Engineer: The target is a polyketide cyclase from Pseudooceanicola, possibly a single domain of it.

Target sequence: MGGFADTFVTRVPGQVPLSDYVAAFYTSPVFKAERLILRLAGHPSTDDDAIAVAQGTKDRFAIWRDPIRTQTELLMQEASGATASWFMVEPGSEETTLYFGSHVRPRADGSGMPFLFKVLAGFHNVYSHALLSAAARRLRAM

Starting nanobody, numbered sequentially along the chain: QVQLVESGGGLVQPGRSLRLSCAASGYNISTHIMAWYRQAPGKQRELVASINDGGRTYYADSVKGRFTISRDNGKNTVYLQMNSLKPEDTAVYYCNVIALPYWGQGTQVTVSS

In silico complex, binder last:
Amino acid sequence: MGGFADTFVTRVPGQVPLSDYVAAFYTSPVFKAERLILRLAGHPSTDDDAIAVAQGTKDRFAIWRDPIRTQTELLMQEASGATASWFMVEPGSEETTLYFGSHVRPRADGSGMPFLFKVLAGFHNVYSHALLSAAARRLRAM
Amino acid sequence: QVQLVESGGGLVQPGRSLRLSCAASGYNISTHIMAWYRQAPGKQRELVASINDGGRTYYADSVKGRFTISRDNGKNTVYLQMNSLKPEDTAVYYCNVIALPYWGQGTQVTVSS
């Protein structure tokens, strides 16, 4: 997809709007582990914050800010520029296709560590799949 | 068929300005998130700026306050106004519809004294 290194795709039954997908993603147990780490690092957030951002009534939570959205897409950014997350829904007649893309940029001074980048890319892939699966499971339970 | 054509790049001295254009054809960009990326030699593409269908914008910290993204839906075109250019801004600049896998050839921006 576009400007992201990896895109993950799954399908869930029914017509799922973007806001429900993003809310399920950011309140999933897998993402809540990340939110706990961020809380301990001084960046707390609540489920209400995450849901409000997903619904477009708030423009930041934890380290994420200034989401850019359409009816079917959301691009979530953070101030350092190190990561960005892209979400999209594509409703079909009986199911919705969910897209998740994540971009982790190497630091400018980190060019001499290709093995470490390969290890981080592998963890990123597994973690991204787990995030998307957890969001899909929450949506199916609704 | 979808095409994205970037233009407006060039060689300029530090502190000068350039305006990039991205003309889209074969696809109506008016309802989509549009973005500018750049790729310096030996680096991955990085997101520089994005704009949604209602005109809300995002900028990477490295360009905030210096670059301005805009769109003209009547011309199916996205722009990047680049002010106060620095040598670190040297890259090939690409526009993109984030949801689609289409890239143009890009436009080279070189900032050198």

Analyst: Every structure and effect discussed here is a model's prediction, plausible but never verified by measurement.

Engineer: Is P101G predicted to impair binding to the target?

Analyst: No, predicted binding improves greatly, and this design becomes the current lead. Pro101, in the binder's CDR3, only grazes the target's Gly2, and glycine makes no lasting contact. The gains lie elsewhere: binder Ile33 reaches target Leu74, and binder Leu47 settles against target Gly81 with a hydrogen bond between their backbones. A more flexible loop may let the nanobody seat itself better.

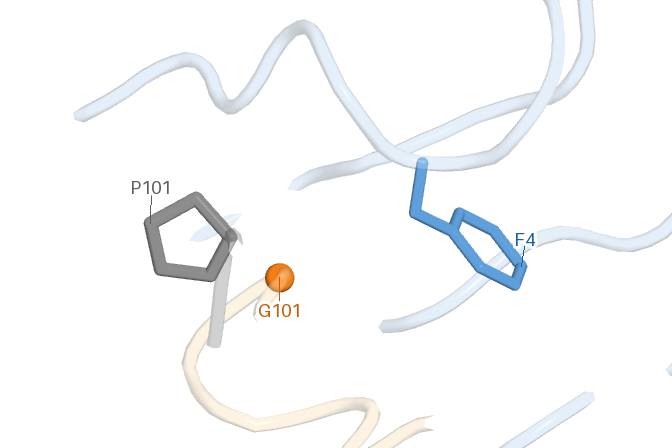
P101G near target Phe4, with the old binder laid onto the new pose, the old side chain gray, the new one orange and target residues blue. The close-ups each come from a single predicted structure, whose polar contacts are dashed; the text counts only contacts that most of the models share.

Engineer: In the model, does H32R/M34V/T57A tighten or loosen the complex?

Analyst: It tightens the modelled complex, and all three substitutions carry forward. In CDR1, His32's hydrogen bond to target Glu73 becomes a salt bridge from Arg32, and the backbone of binder Ile33 gains a hydrogen bond to the same glutamate. Binder position 34 stays off the interface, while 57 skims target Ile68 as before. The charge pairing is an attractive explanation, but its contribution isn't isolated.

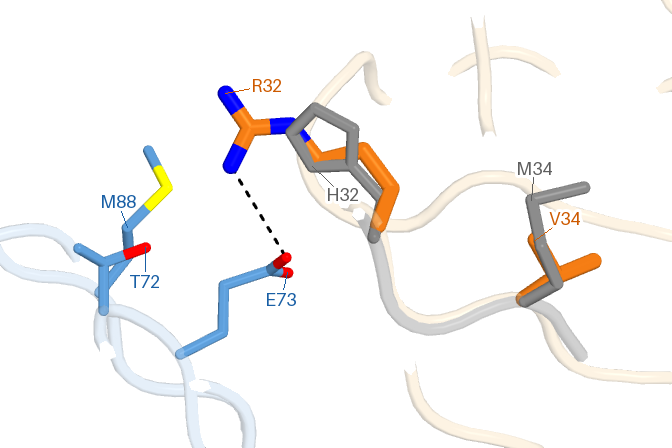
H32R and M34V beside target Thr72, Glu73 and Met88.

Engineer: Is the R32S/D53Y/I98V variant predicted to be the better binder?

Analyst: No, it is predicted to be far worse, with no reliable placement on the target. In the current lead, Arg32 pairs with target Glu73, Asp53 rests on target Thr70, and Ile98 lies against target Leu75 and Trp86. Serine cannot form that salt bridge, tyrosine adds bulk and valine shortens the reach. This design alone can't say which matters.

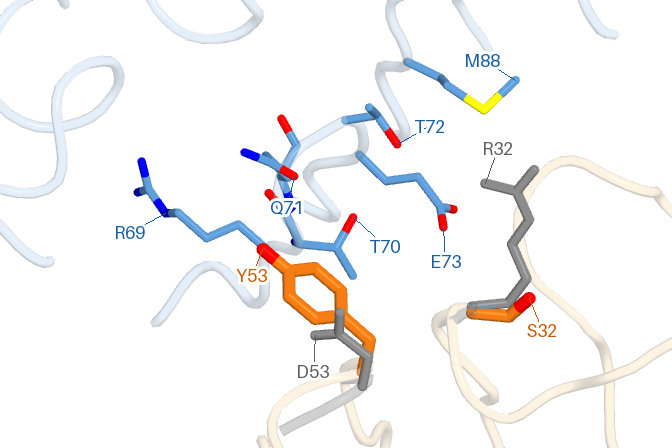
D53Y and R32S laid onto the earlier design's pose, near target Arg69, Thr70 and Glu73.

Engineer: Does I98V by itself impair predicted binding?

Analyst: No, predicted binding is left intact, and the current lead stands. The smaller CDR3 side chain keeps target Trp86 and trades Leu75 for His103. That suggests the previous collapse involves binder position 32, position 53 or the combination.

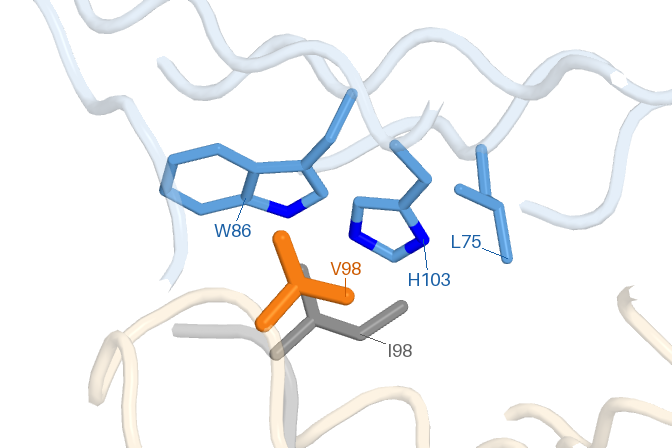
I98V among target Leu75, Trp86 and His103.

Engineer: Does S50N make the modelled complex tighter or looser?

Analyst: Looser, by the prediction. Ser50 in CDR2 hydrogen-bonds to target Gln77, whereas asparagine only brushes Gln77, Ile68 and Leu75. Binder Arg32 gains a hydrogen bond to target Thr72, but binder Ile33, Tyr37 and Leu47 lose their packing with target Leu75, His103 and Gln77, respectively. The larger side chain seems to unsettle the surrounding fit.

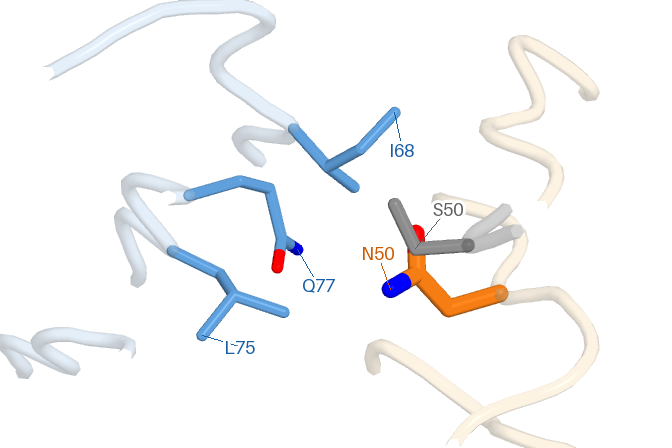
S50N next to target Ile68, Leu75 and Gln77.

Engineer: Is I33V expected to give a better binder?

Analyst: No, it is expected to be far worse. Ile33 in CDR1 nestles against target Ile68, Glu73, Leu74 and Leu75. Valine keeps Ile68 and Glu73, including the backbone hydrogen bond, but no longer reaches either leucine. Binder Asn52 also slips off target Ile68. Valine is just one carbon smaller, so this largely hydrophobic patch apparently needs to be filled closely.

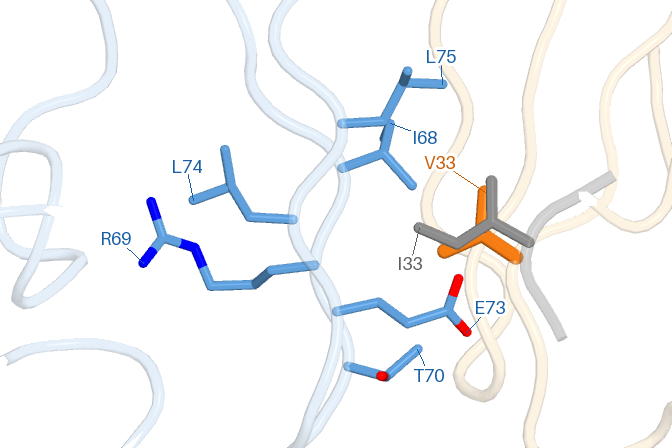
I33V with target Ile68, Glu73, Leu74 and Leu75.

Engineer: Does the model suggest that D53L impairs binding?

Analyst: Yes, predicted binding is severely impaired, and no convincing arrangement of the complex emerges. Asp53 in CDR2 sits against target Thr70, a modest contact that doesn't explain so large an effect. The earlier tyrosine design also fails, so this spot may need a small polar residue, perhaps to hold the loop's shape.

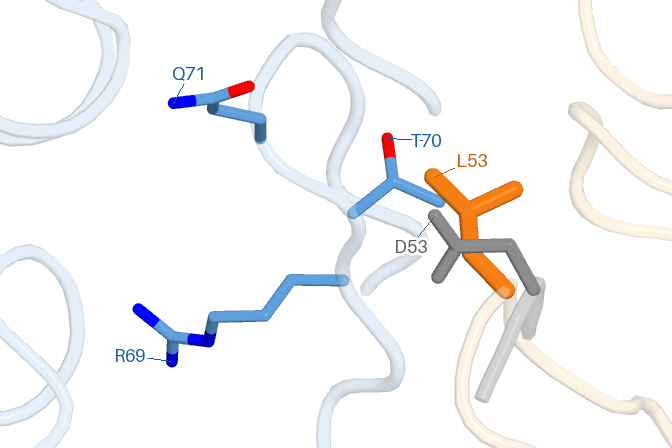
D53L laid onto the earlier design's pose, near target Arg69, Thr70 and Gln71.

Engineer: What does T31V/I33Y/I98V do to the computed complex, tighten it or loosen it?

Analyst: It loosens the computed complex drastically, leaving no trustworthy binding geometry. Binder Thr31 has only glancing contact with target Thr70 and Glu73, and I98V is tolerated alone. Suspicion therefore falls on tyrosine, which may be too bulky for Ile33's place among the target's Ile68, Leu74 and Leu75, although it isn't tested separately.

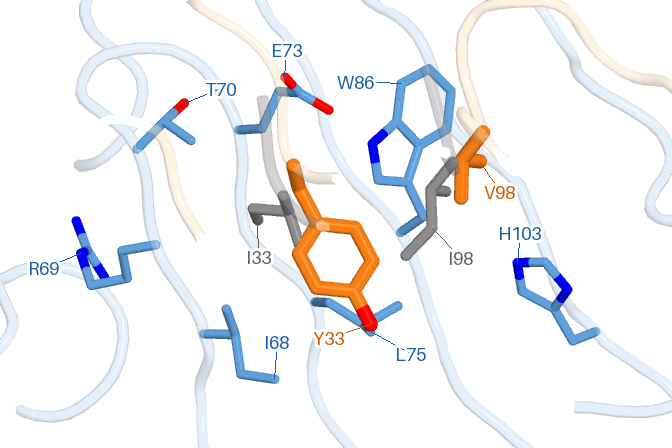
I33Y and I98V with target Ile68, Glu73, Leu75 and Trp86.

Engineer: Is the T31M variant predicted to bind better?

Analyst: No, it is predicted to be comparable and isn't kept. Methionine at this CDR1 position skims target Thr70 and Glu73 much as threonine does. Binder Ile98 picks up target Phe4 without evident benefit. Position 31 seems to lie at the rim, where a longer side chain has room but little to grip.

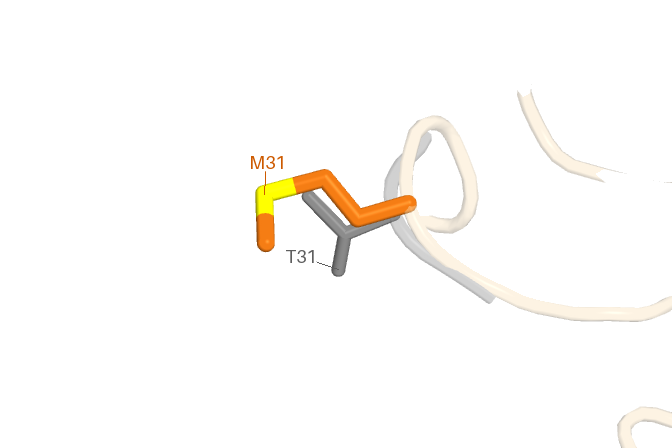
T31M, with no target residue close enough to be drawn.

Engineer: Is I33Q/A57V/Y58F expected to impair binding?

Analyst: Yes, predicted binding suffers heavily, and the model finds no dependable docking. Glutamine puts a polar amide where Ile33 meets the target's hydrophobic patch. In CDR2, Ala57 hardly contacts target Ile68, while Tyr58 lies against target Asp66, Ile68 and Gln77 and hydrogen-bonds to the backbone of Glu78. Phenylalanine lacks the hydroxyl for such a bond. Position 33's sensitivity makes glutamine a likely cause, but the effects can't be separated.

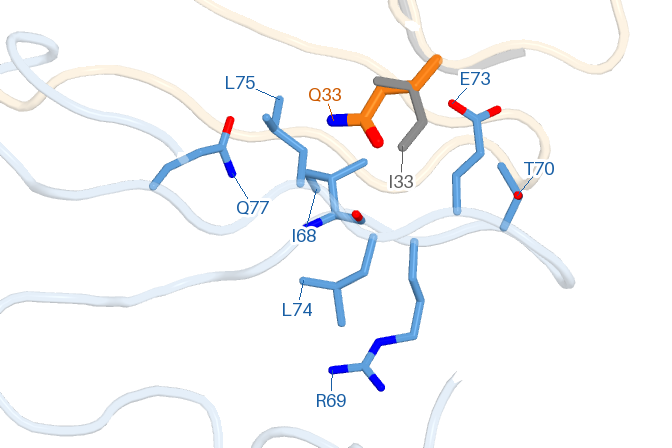
I33Q laid onto the earlier design's pose, among target Ile68, Glu73, Leu74 and Leu75.

Engineer: In the model, does I98P tighten or loosen the complex?

Analyst: It tightens the modelled complex, making this the current lead. Proline gives up Ile98's contact with target Leu75 but stays against Trp86, and the binder's framework Trp103 gains target Ala5. Valine also gives up Leu75 and brings no gain, so smaller size alone is an unlikely explanation. Proline's ring suits an aromatic partner and may hold CDR3 in a favorable shape.

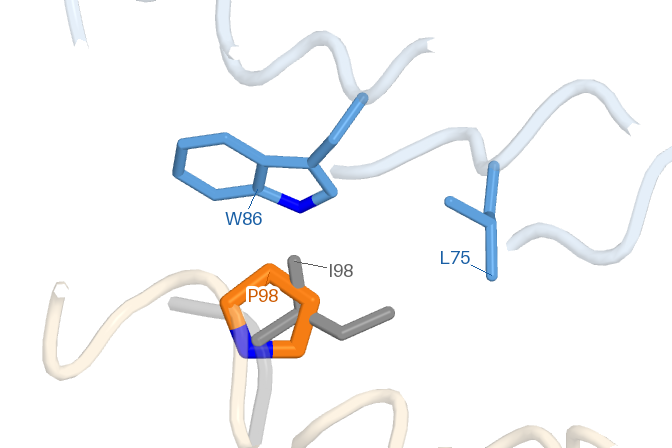
I98P beside target Leu75 and Trp86.

Engineer: Does Y58E come out as the better predicted binder?

Analyst: No, it comes out comparable, so Tyr58 stays. Glutamate loses tyrosine's contact with target Gln77 and its hydrogen bond to the Glu78 backbone, lying instead against Ile68 and the like-charged Asp66. Binder Ser50 also loses its hydrogen bond to target Gln77. The contacts don't explain why this costs so little.

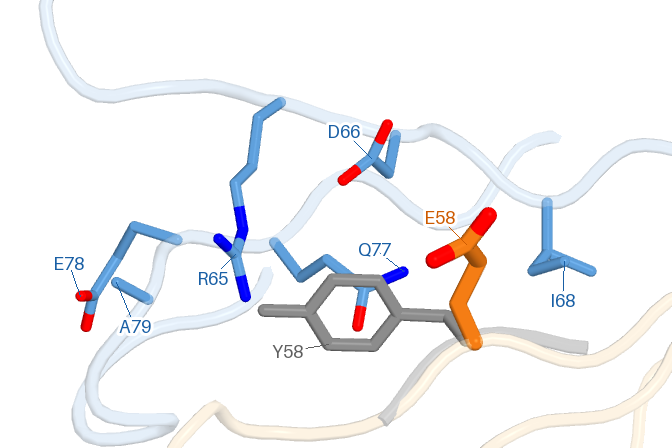
Y58E near target Asp66, Ile68, Gln77 and Glu78.

Engineer: Does S50D impair binding in the prediction?

Analyst: Yes, predicted binding is impaired. Aspartate keeps the hydrogen bond to target Gln77 but presses against Ile68 and Leu75, poor company for a charge. Binder Glu46 and Leu47 lose their packing with target Gly81, and binder Tyr58 loses its bond to the target's Glu78 backbone. Since neutral asparagine also hurts, size is probably the shared problem, and the hydrogen bond alone isn't enough.

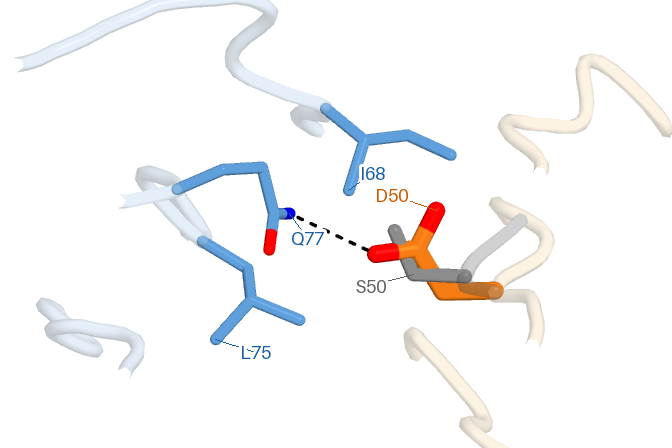
S50D with target Ile68, Leu75 and Gln77.

Engineer: Does Y102N tighten or loosen the modelled complex?

Analyst: Neither; the modelled complex holds about as well, and the substitution isn't kept. Neither tyrosine nor asparagine at this CDR3 position makes sustained contact with the target, which presumably explains the indifference.

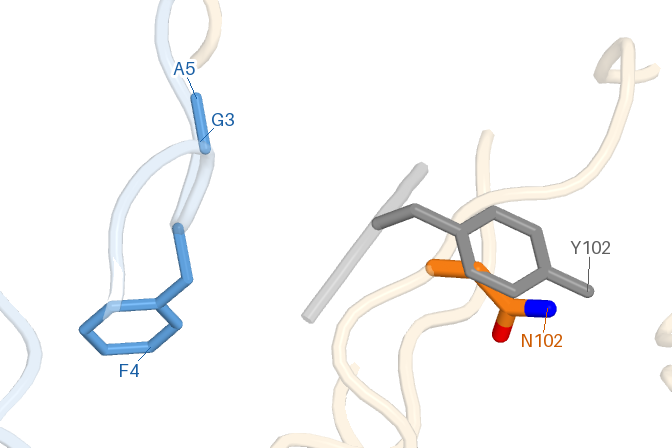
Y102N near target Gly3, Phe4 and Ala5.

Engineer: Is Y58K/P98K/Y102L predicted to be the better binder?

Analyst: No, it is predicted to be comparable, so the current lead remains. Lys58 forms a salt bridge with target Asp66 and touches Ile68, giving up tyrosine's contacts with Gln77 and Glu78. Lys98 still lies against target Trp86, and Leu102 stays clear of the target. Binder Ile33 gains target Arg69 and binder Leu47 gains target Leu75. However, binder Ser50 loses its bond to target Gln77, and binder Trp103 leaves target Phe4 and Ala5. Gains and losses may cancel.

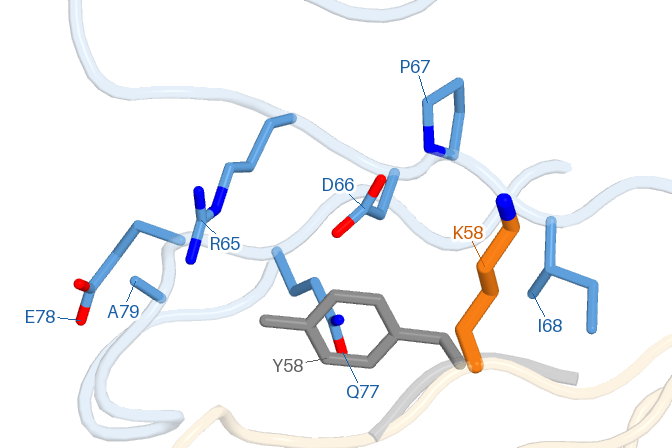
Y58K near target Asp66, Ile68, Gln77 and Glu78.

Engineer: Is R56W expected to impair binding?

Analyst: No, predicted binding is essentially unchanged, and Arg56 is retained. Arginine at this CDR2 position just grazes target Ile68, while tryptophan makes fuller contact with it. The extra hydrophobic contact brings no clear benefit, perhaps because it lies at an exposed edge.

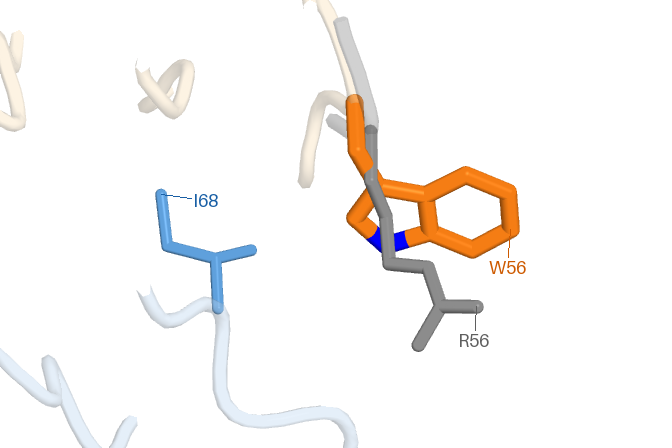
R56W beside target Ile68.

Engineer: In the model, does I33Y/Y59E/G101F tighten or loosen the complex?

Analyst: It loosens the modelled complex sharply, and no credible placement remains. Binder Tyr59 and Gly101 have no persistent target contacts in the current lead, whereas Ile33 meets target Ile68, Thr70, Glu73, Leu74 and Leu75. Tyrosine again may overfill that site. Phenylalanine also removes the glycine that helped earlier, so the blame can't be assigned to one substitution.

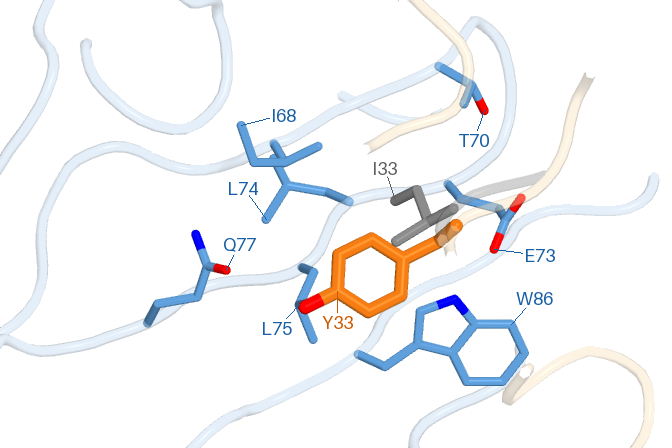
I33Y laid onto the earlier design's pose, among target Ile68, Glu73, Leu74 and Leu75.

Engineer: Which design is best overall?

Analyst: The one carrying H32R/M34V/T57A/I98P/P101G. It is predicted to bind far better than the starting nanobody, and the model is confident about its interface.

Its sequence is: QVQLVESGGGLVQPGRSLRLSCAASGYNISTRIVAWYRQAPGKQRELVASINDGGRAYYADSVKGRFTISRDNGKNTVYLQMNSLKPEDTAVYYCNVPALGYWGQGTQVTVSS

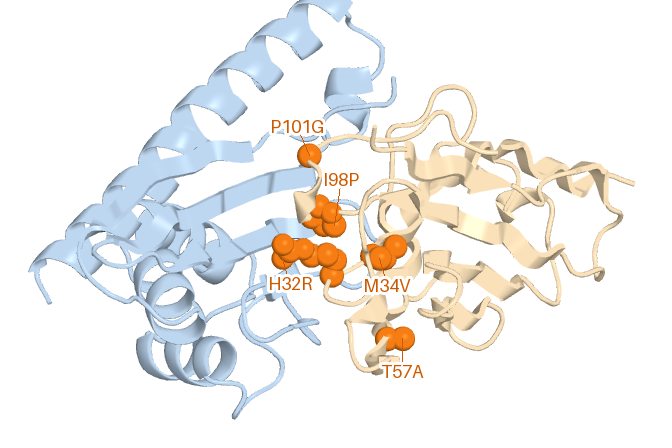
The whole final complex, with the target pale blue, the binder pale orange and the side chains that differ from the start shown as orange spheres.

Engineer: What does this target want from a binder?

Analyst: The predictions favor a close hydrophobic fit against the target's Ile68, Leu74 and Leu75, supplied by isoleucine at binder position 33. Next to it they favor Arg32 paired with target Glu73, though that gain comes in a group of substitutions. CDR2 does best with a small Ser50 facing target Gln77 and with Asp53 at target Thr70. In CDR3, the model prefers proline at 98 against target Trp86 and flexible glycine at 101.

The binder's framework contributes too, although these positions are never varied: Leu47 meets target Gly81, Asp61 forms a salt bridge with target Arg65, and Trp103 rests on target Phe4 and Ala5. Binder positions 31, 56, 58 and 102 accept quite different side chains with little predicted change, and even opposite charges at 58 appear tolerable.

The predictions argue against shrinking Ile33, and probably against making it bulky or polar. They also disfavor enlarging Ser50 or replacing Asp53 with a larger hydrophobic residue.